# Fitting a minibinder to a Cytophagales LEA-2 domain protein

How can a small helical protein cover an oily patch while also accommodating the charged and polar groups around it? That was the problem posed by a site on a late embryogenesis abundant protein LEA-2 subgroup domain-containing protein from Cytophagales. The sequence used may represent only one domain.

Target sequence: MLKWIAGGAAAFFAGRYLLRLQKASQTIVTRTSLKVNRVGLSGIELKASIRLQNPNPVALAIQFPFLNLTHKDVSIGSSTVKNETIQLSENSEKTFDMAIQSAGWLTLIQVLGADIVQKIRSGQKVSLDLLATTSTQINGIPYEQQELIKLTI

Starting binder, 71 residues: SELERRLSALKAIELALETMIDIVEFELREMEENGDDDEAKRRRLESMLRSFKAKLRITRRMKRAVERALA

Here is the predicted structure of the unmutated complex.
Amino acid sequence: MLKWIAGGAAAFFAGRYLLRLQKASQTIVTRTSLKVNRVGLSGIELKASIRLQNPNPVALAIQFPFLNLTHKDVSIGSSTVKNETIQLSENSEKTFDMAIQSAGWLTLIQVLGADIVQKIRSGQKVSLDLLATTSTQINGIPYEQQELIKLTI
Amino acid sequence: SELERRLSALKAIELALETMIDIVEFELREMEENGDDDEAKRRRLESMLRSFKAKLRITRRMKRAVERALA
């Protein structure tokens, strides 16, 4: 009788643990910031900082995130894929810094429009709405989040 | 129309060349102001500047020809 009670309790706690892990991967919070690092012959170099917060009472294994930037569903730049896994402790956060090289000037003109590039040339401030798509794996489970970001150039 | 598509492409190429020329000219001014005496770098920038300006002249000539054909 005691063995069957202990077996039922162990299965219940194992089931709750697995549900807690699934819920934890769904509650990760991301926040991304972008700034212009330089303007060069190959286009615009951006610096991105992705803040990942683990508000859960369990540690998570996080793949180094991949960031893609789009304007009207067309990519204007992405980070480099990096196959690195980082342990993110319970109730903690980590910031991932990365460089993003934009597409070349001809592509930027075609995607963003000539008016935006003309303003950049004339030194006028330009505000650009970008969709940032962050992709990673959390304990091997794919995670993707999108954010609208305003970039001032 | 084919001519309108061609004009749009030429305008985009023109602006890209103008932007790259602006950047090379800025880099050359910055080298001069900082006393940068890297002669090889300066020669590369000056060569690129000449190439971009030549392409810009050609692009503008073609653009004007297409504009006249559309008039």

All structures were computer models, and all binding effects were predicted from those models, not measured.

The site combined a helical region of the target, including W105, L106, I109, A114, V117, Q118 and R121, with a stretch of strand and loop from R38 to L41. The binder met it mainly through its first helix, with some contact from the second. Each mutant was built from, and compared with, the best binder so far, called the working design.

## 1. L15A

For the L15A mutant, predicted affinity fell steeply relative to the starting binder. In the binder's first helix, L15 had nestled among the target's I109, A114, V117, Q118 and R121. With alanine there, the binder could not be placed reliably. A lone methyl group probably left too much of this largely nonpolar surface uncovered.

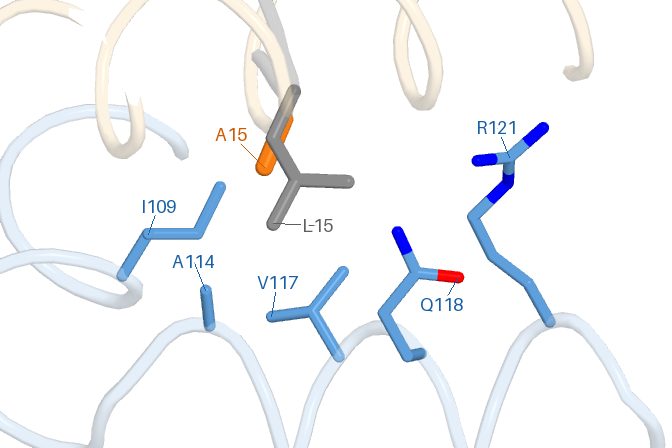
L15A beside target I109, A114, V117, Q118 and R121, with the old side chain in gray, the new one in orange and target residues in blue. Throughout, dashed lines are the polar contacts of just the one model drawn; the description keeps to bonds found in a majority of the models.

## 2. M20K/I23Y

Looking at M20K/I23Y, the computed verdict was strongly unfavorable. Further along the first helix, M20 had rested on the target's L41, and I23 on its G40, L41 and W105. The mutant had no dependable binding position. A charge beside leucine or a bulky ring against the loop could each have been costly, but the paired edits could not be judged separately.

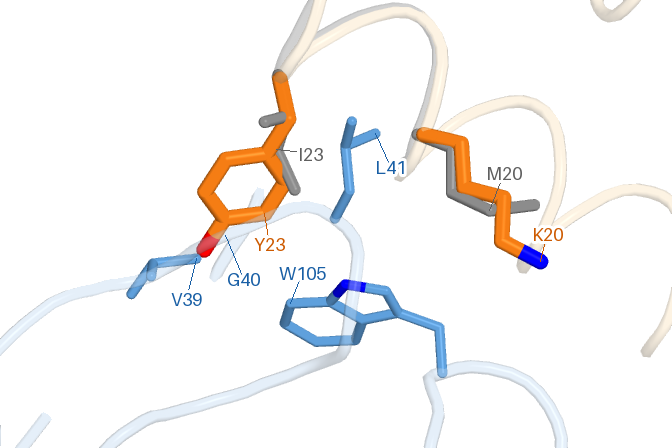
M20K/I23Y laid onto the earlier pose, near target V39, G40, L41 and W105.

## 3. M20Q

With M20Q, the modelled hold on the target tightened. Like methionine, glutamine lay against the target's L41, but it also formed a hydrogen bond to that residue's backbone. Loops often leave backbone groups available, so a flexible, neutral amide plausibly suited this spot. The mutant became the working design.

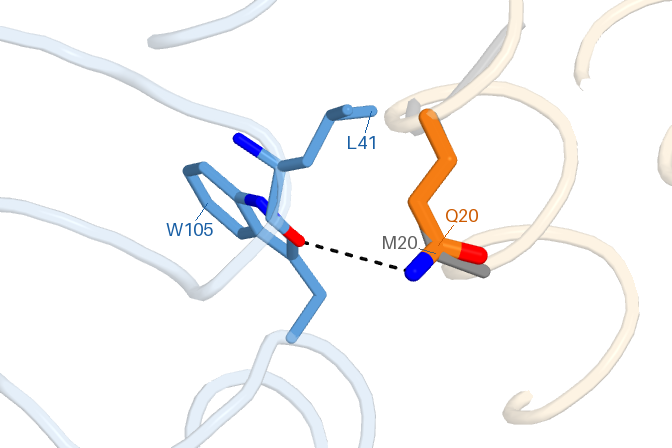
M20Q with target L41 and W105.

## 4. A12Q/T19V

In this binder, A12Q/T19V boosted predicted binding. A12 had only grazed the target's L106 and I109, whereas the longer glutamine settled against I109. V19 kept threonine's contacts with target W105 and R121, replacing a hydroxyl with a methyl that may have better suited the tryptophan ring. Nearby, target R121 gained packing from binder E18 and lost it from binder L15. Either edit could have supplied the benefit, and both were carried forward.

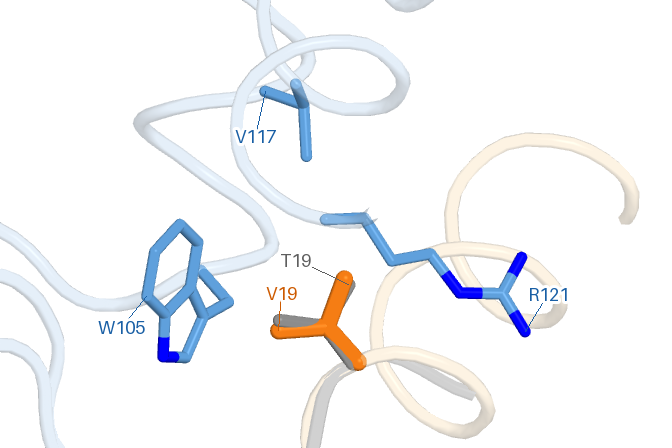
T19V with target W105, V117 and R121.

## 5. Q12F/I13A

For the Q12F/I13A mutant, predicted affinity dropped sharply. F12 retained contact with the target's I109 and reached Q110 as well, but shortening the binder's I13 to alanine nearly removed its contact with target L106. Uncovering that leucine may have been expensive, or the ring may have fitted awkwardly. Touching an additional residue did not guarantee a better design.

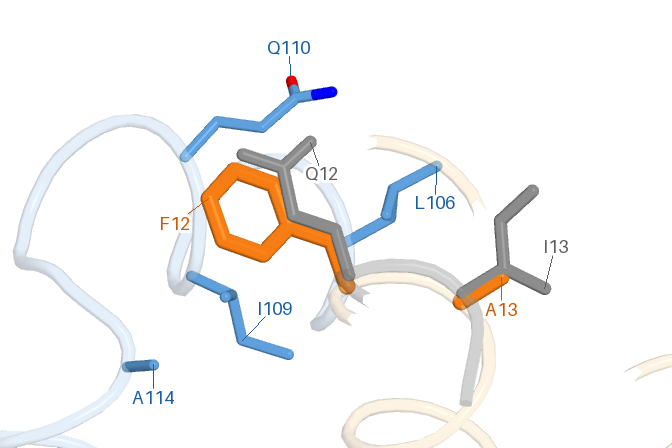
Q12F/I13A with target L106, I109, Q110 and A114.

## 6. Q12Y/A16M

The computed verdict on Q12Y/A16M was heavily unfavorable. Binder Q12 had lain against target I109, while the small A16 sat close to target W105 and L106. With both side chains enlarged, the model found no convincing placement. Crowding was a reasonable explanation, since an alanine in direct contact often has little spare room, though neither edit was tested alone.

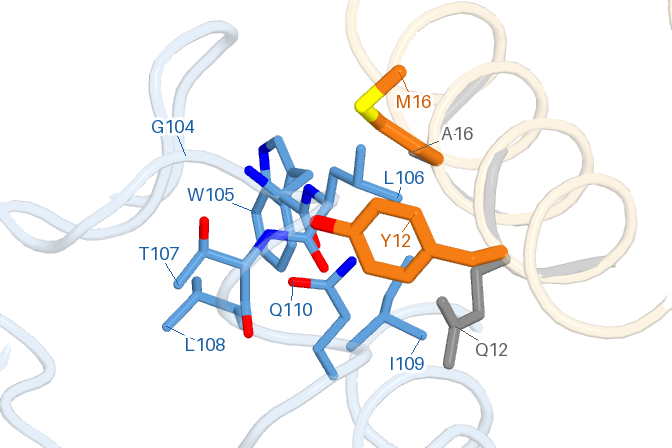
Q12Y/A16M laid onto the earlier pose, beside target residues G104 through Q110.

## 7. I23K/F52D

With I23K/F52D, the predicted hold loosened greatly. I23 had covered the target's G40, L41 and W105, and F52, in the binder's second helix, had also leaned on L41. The mutant's docking was too uncertain to interpret. Both edits put charges against a nonpolar patch, which probably offered little compensation for stripping away their water.

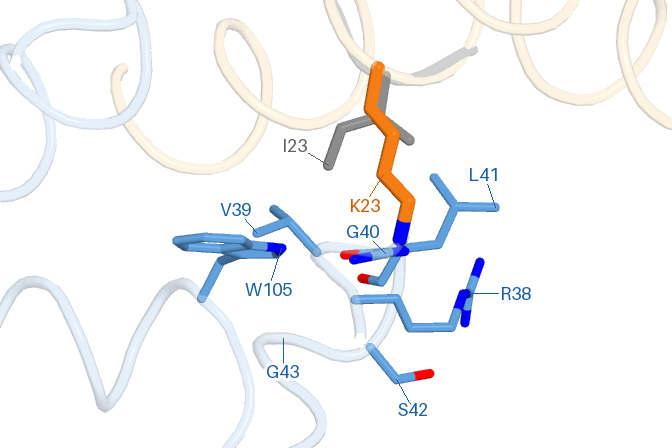
I23K laid onto the earlier pose, near target R38 through G43 and W105.

## 8. A16Y/I23F

A16Y/I23F greatly reduced predicted binding, and the binder shifted on the target. Position 16 left target W105 and L106, with the tyrosine instead meeting V29, R31 and E147 and hydrogen bonding to Q145 and E147. Position 23 traded target G40, L41 and W105 for L148. Binder E18 also lost its packing against target R121, and binder Q20 and M48 came away from target L41. The rings may have been too large for the original site, and their new contacts belonged to a less favorable arrangement.

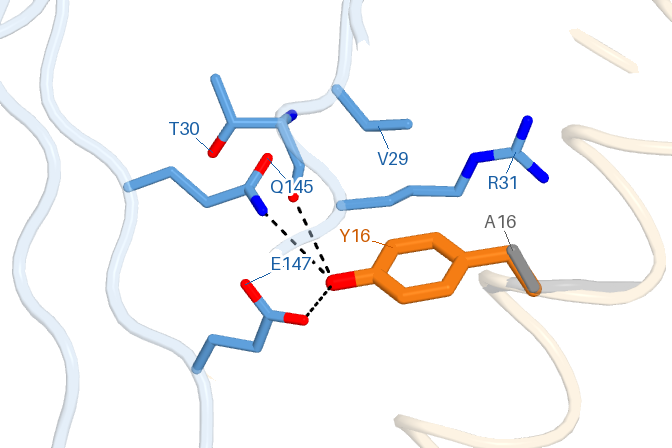
A16Y near target V29, T30, R31, Q145 and E147, with the old binder laid onto the new pose.

## 9. E27D

For the E27D mutant, predicted affinity stayed about level. The binder's E27 had only brushed target R38, and aspartate, with the same charge but a shorter reach, made no lasting contact. Such a marginal interaction apparently contributed little at this stage. The working design kept glutamate.

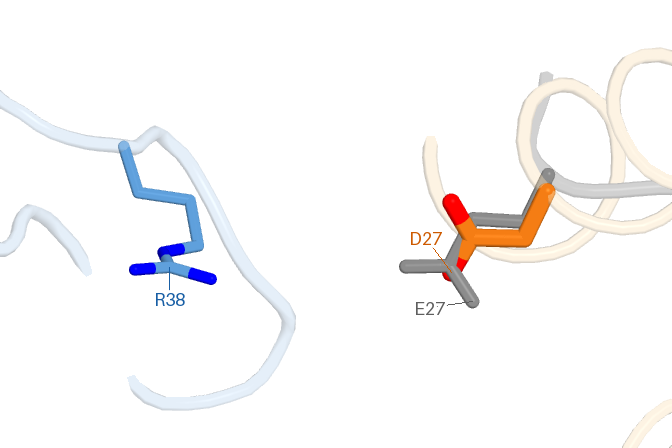
E27D with target R38.

## 10. R57A

Looking at R57A, the modelled verdict was neutral. At this position in the binder's second helix, neither arginine nor alanine engaged the target consistently, which probably explained why so large a chemical change mattered so little. The edit was not retained.

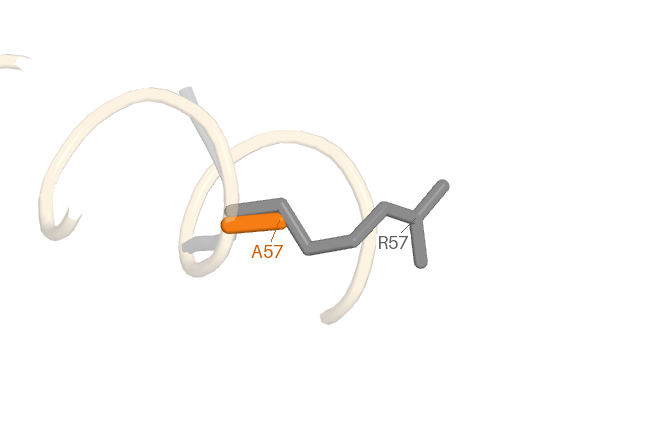
R57A, with no target residue close enough to be drawn.

## 11. Q20V

With Q20V, the computed hold loosened. Valine still touched the target's L41, as glutamine had, but binder F52 lost its contact with that leucine. Valine branches close to the backbone, is less favorable in helices and has no side-chain hydrogen-bonding group. Any of these properties might have disturbed the fit around the loop.

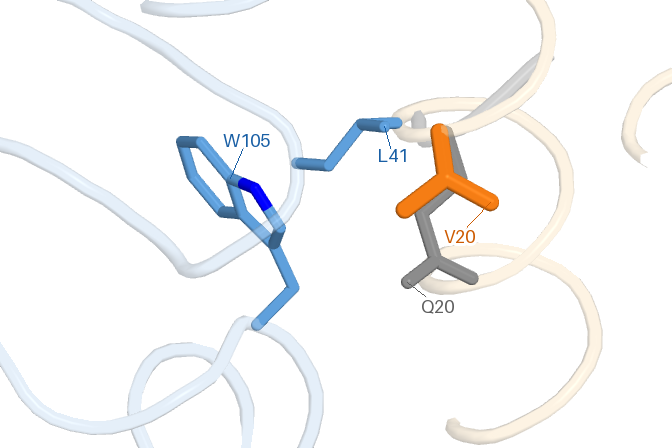
Q20V with target L41 and W105.

## 12. E18Q/I23E

In this binder, E18Q/I23E cut predicted binding severely and changed the pose. E18 had lain along target R121 and formed a salt bridge with it, whereas neutral Q18 had no persistent partner. E23 only skimmed target L148, having left the G40, L41 and W105 patch. Removing a paired charge and introducing one at a nonpolar contact were both plausible causes.

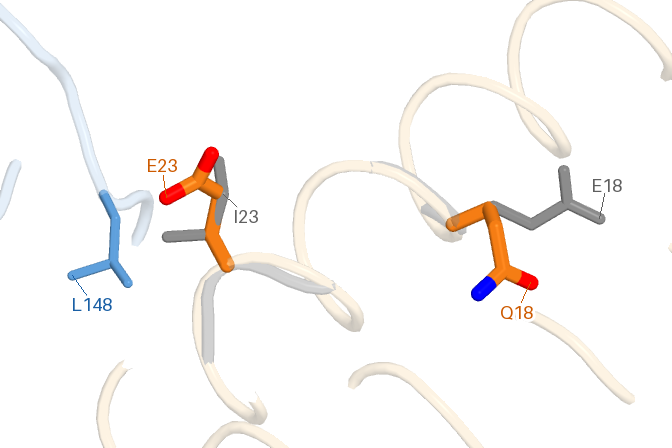
E18Q/I23E near target L148, with the old binder laid onto the new pose.

## 13. Q20I

For the Q20I mutant, predicted affinity fell. Isoleucine contacted target W105 in place of L41, and binder F52 again lost its contact with L41. Together with the methionine and valine results, this suggested that a greasier side chain was no advantage at position 20, where glutamine's flexibility and polar tip may both have helped.

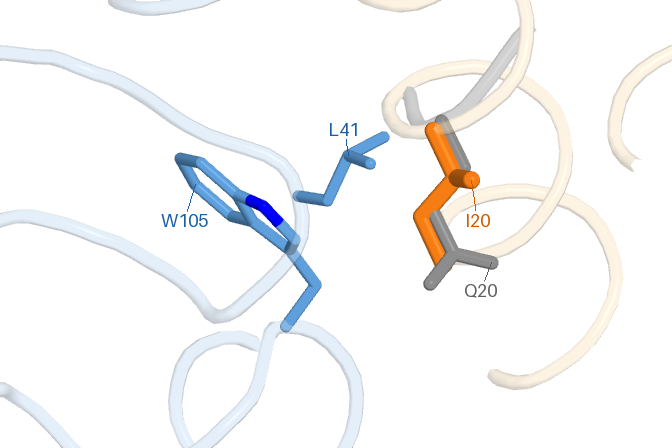
Q20I with target L41 and W105.

## 14. L15F

The computed verdict on L15F was strongly unfavorable. Leucine had fitted among the target's I109, A114, V117 and Q118, but with phenylalanine no trustworthy binding arrangement emerged. Since alanine had also fared badly, this position seemed to demand a particular size and shape as well as nonpolar character.

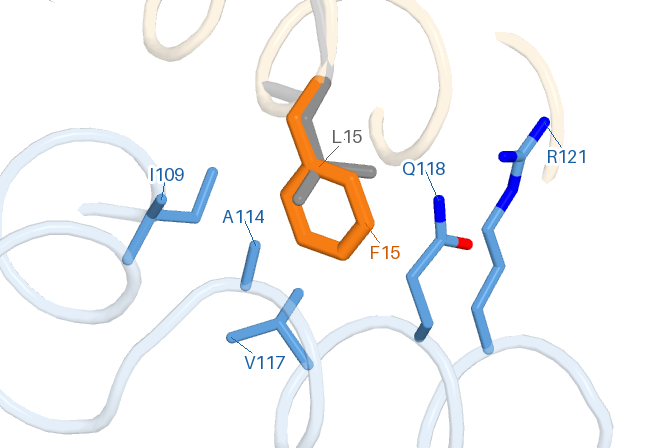
L15F laid onto the earlier pose, beside target I109, A114, V117, Q118 and R121.

## 15. V24A/M62E

With V24A/M62E, the predicted hold tightened. V24 had pressed against target L41, which alanine scarcely reached, and binder Q20 also lost its packing there. Position 62, in the second helix, had no regular target contact before or after. These contacts did not explain the gain. Alanine might have favored the helix, or glutamate might have suited its surroundings better, but neither was isolated. Both edits entered the working design.

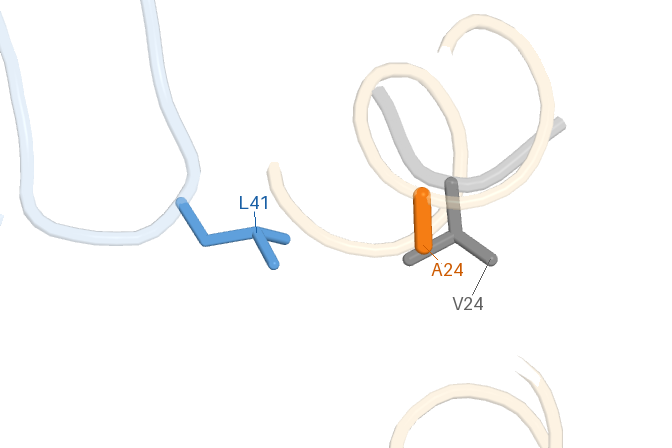
V24A with target L41.

## 16. I23T/E27D

I23T/E27D reduced predicted binding drastically, and the binder adopted another pose. In the working design, I23 now covered target V39, G40, L41 and W105, while E27 formed a salt bridge with target R38. T23 made no sustained contact, and D27 paired with the target's R20 instead. The earlier neutral result for E27D cast suspicion on the smaller, more polar threonine, although that test had preceded the R38 salt bridge.

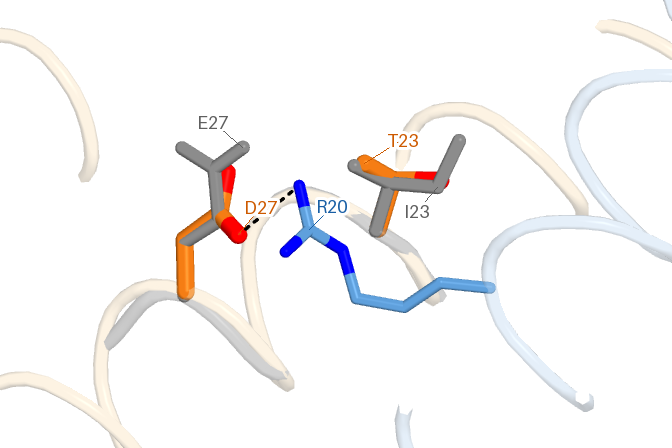
I23T/E27D near target R20, with the old binder laid onto the new pose.

## 17. L45H

For the L45H mutant, predicted affinity remained about the same. Both leucine and histidine, in the binder's second helix, made only glancing contact with target L41. This position was probably too peripheral for the swap to matter, and leucine stayed.

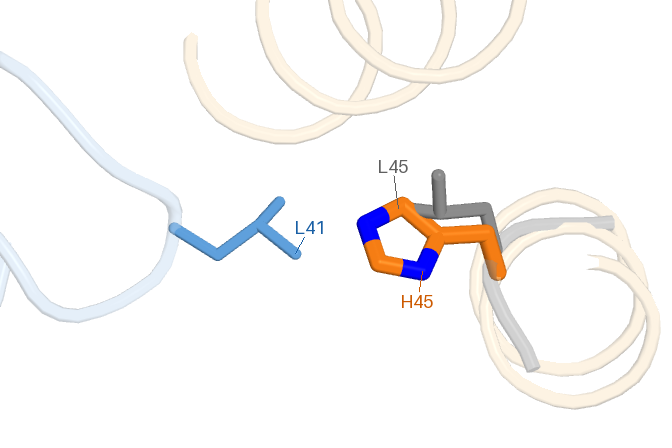
L45H with target L41.

## What this target wants from a binder

The best design was mutant 15, carrying A12Q/T19V/M20Q/V24A/M62E. It was predicted to bind far better than the starting binder, with a confidently modelled interface.

Final binder: SELERRLSALKQIELALEVQIDIAEFELREMEENGDDDEAKRRRLESMLRSFKAKLRITRREKRAVERALA

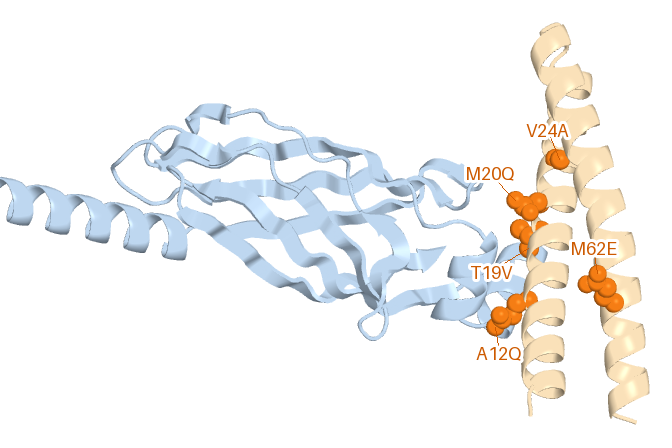
The final complex, with the target in pale blue, the binder in pale orange and side chains that differ from the start as orange spheres.

The predictions favored a closely fitted nonpolar face on the binder's first helix. The clearest case was leucine at position 15, against target I109, A114, V117 and Q118. Evidence from paired edits also supported isoleucine at 13 against target L106, small alanine at 16 against W105 and L106, valine at 19 against W105 and R121, and isoleucine at 23 across V39, G40, L41 and W105. From the second helix, binder M48 and F52 covered target L41.

Around that core, the favored design used polar side chains. Binder Q12 lay against target I109, binder E18 and D22 paired with target R121, and binder E27 paired with target R38. Glutamine was preferred at position 20, even though its contacts with target L41 did not persist in the final model.

The predictions argued against shrinking L15 or making it aromatic, and against valine or isoleucine at 20. Less directly, they disfavored aromatic rings at 12, bulk at 16, and charged, polar or aromatic replacements at 23. Every mutant that altered I23 fared far worse, although each carried a second edit.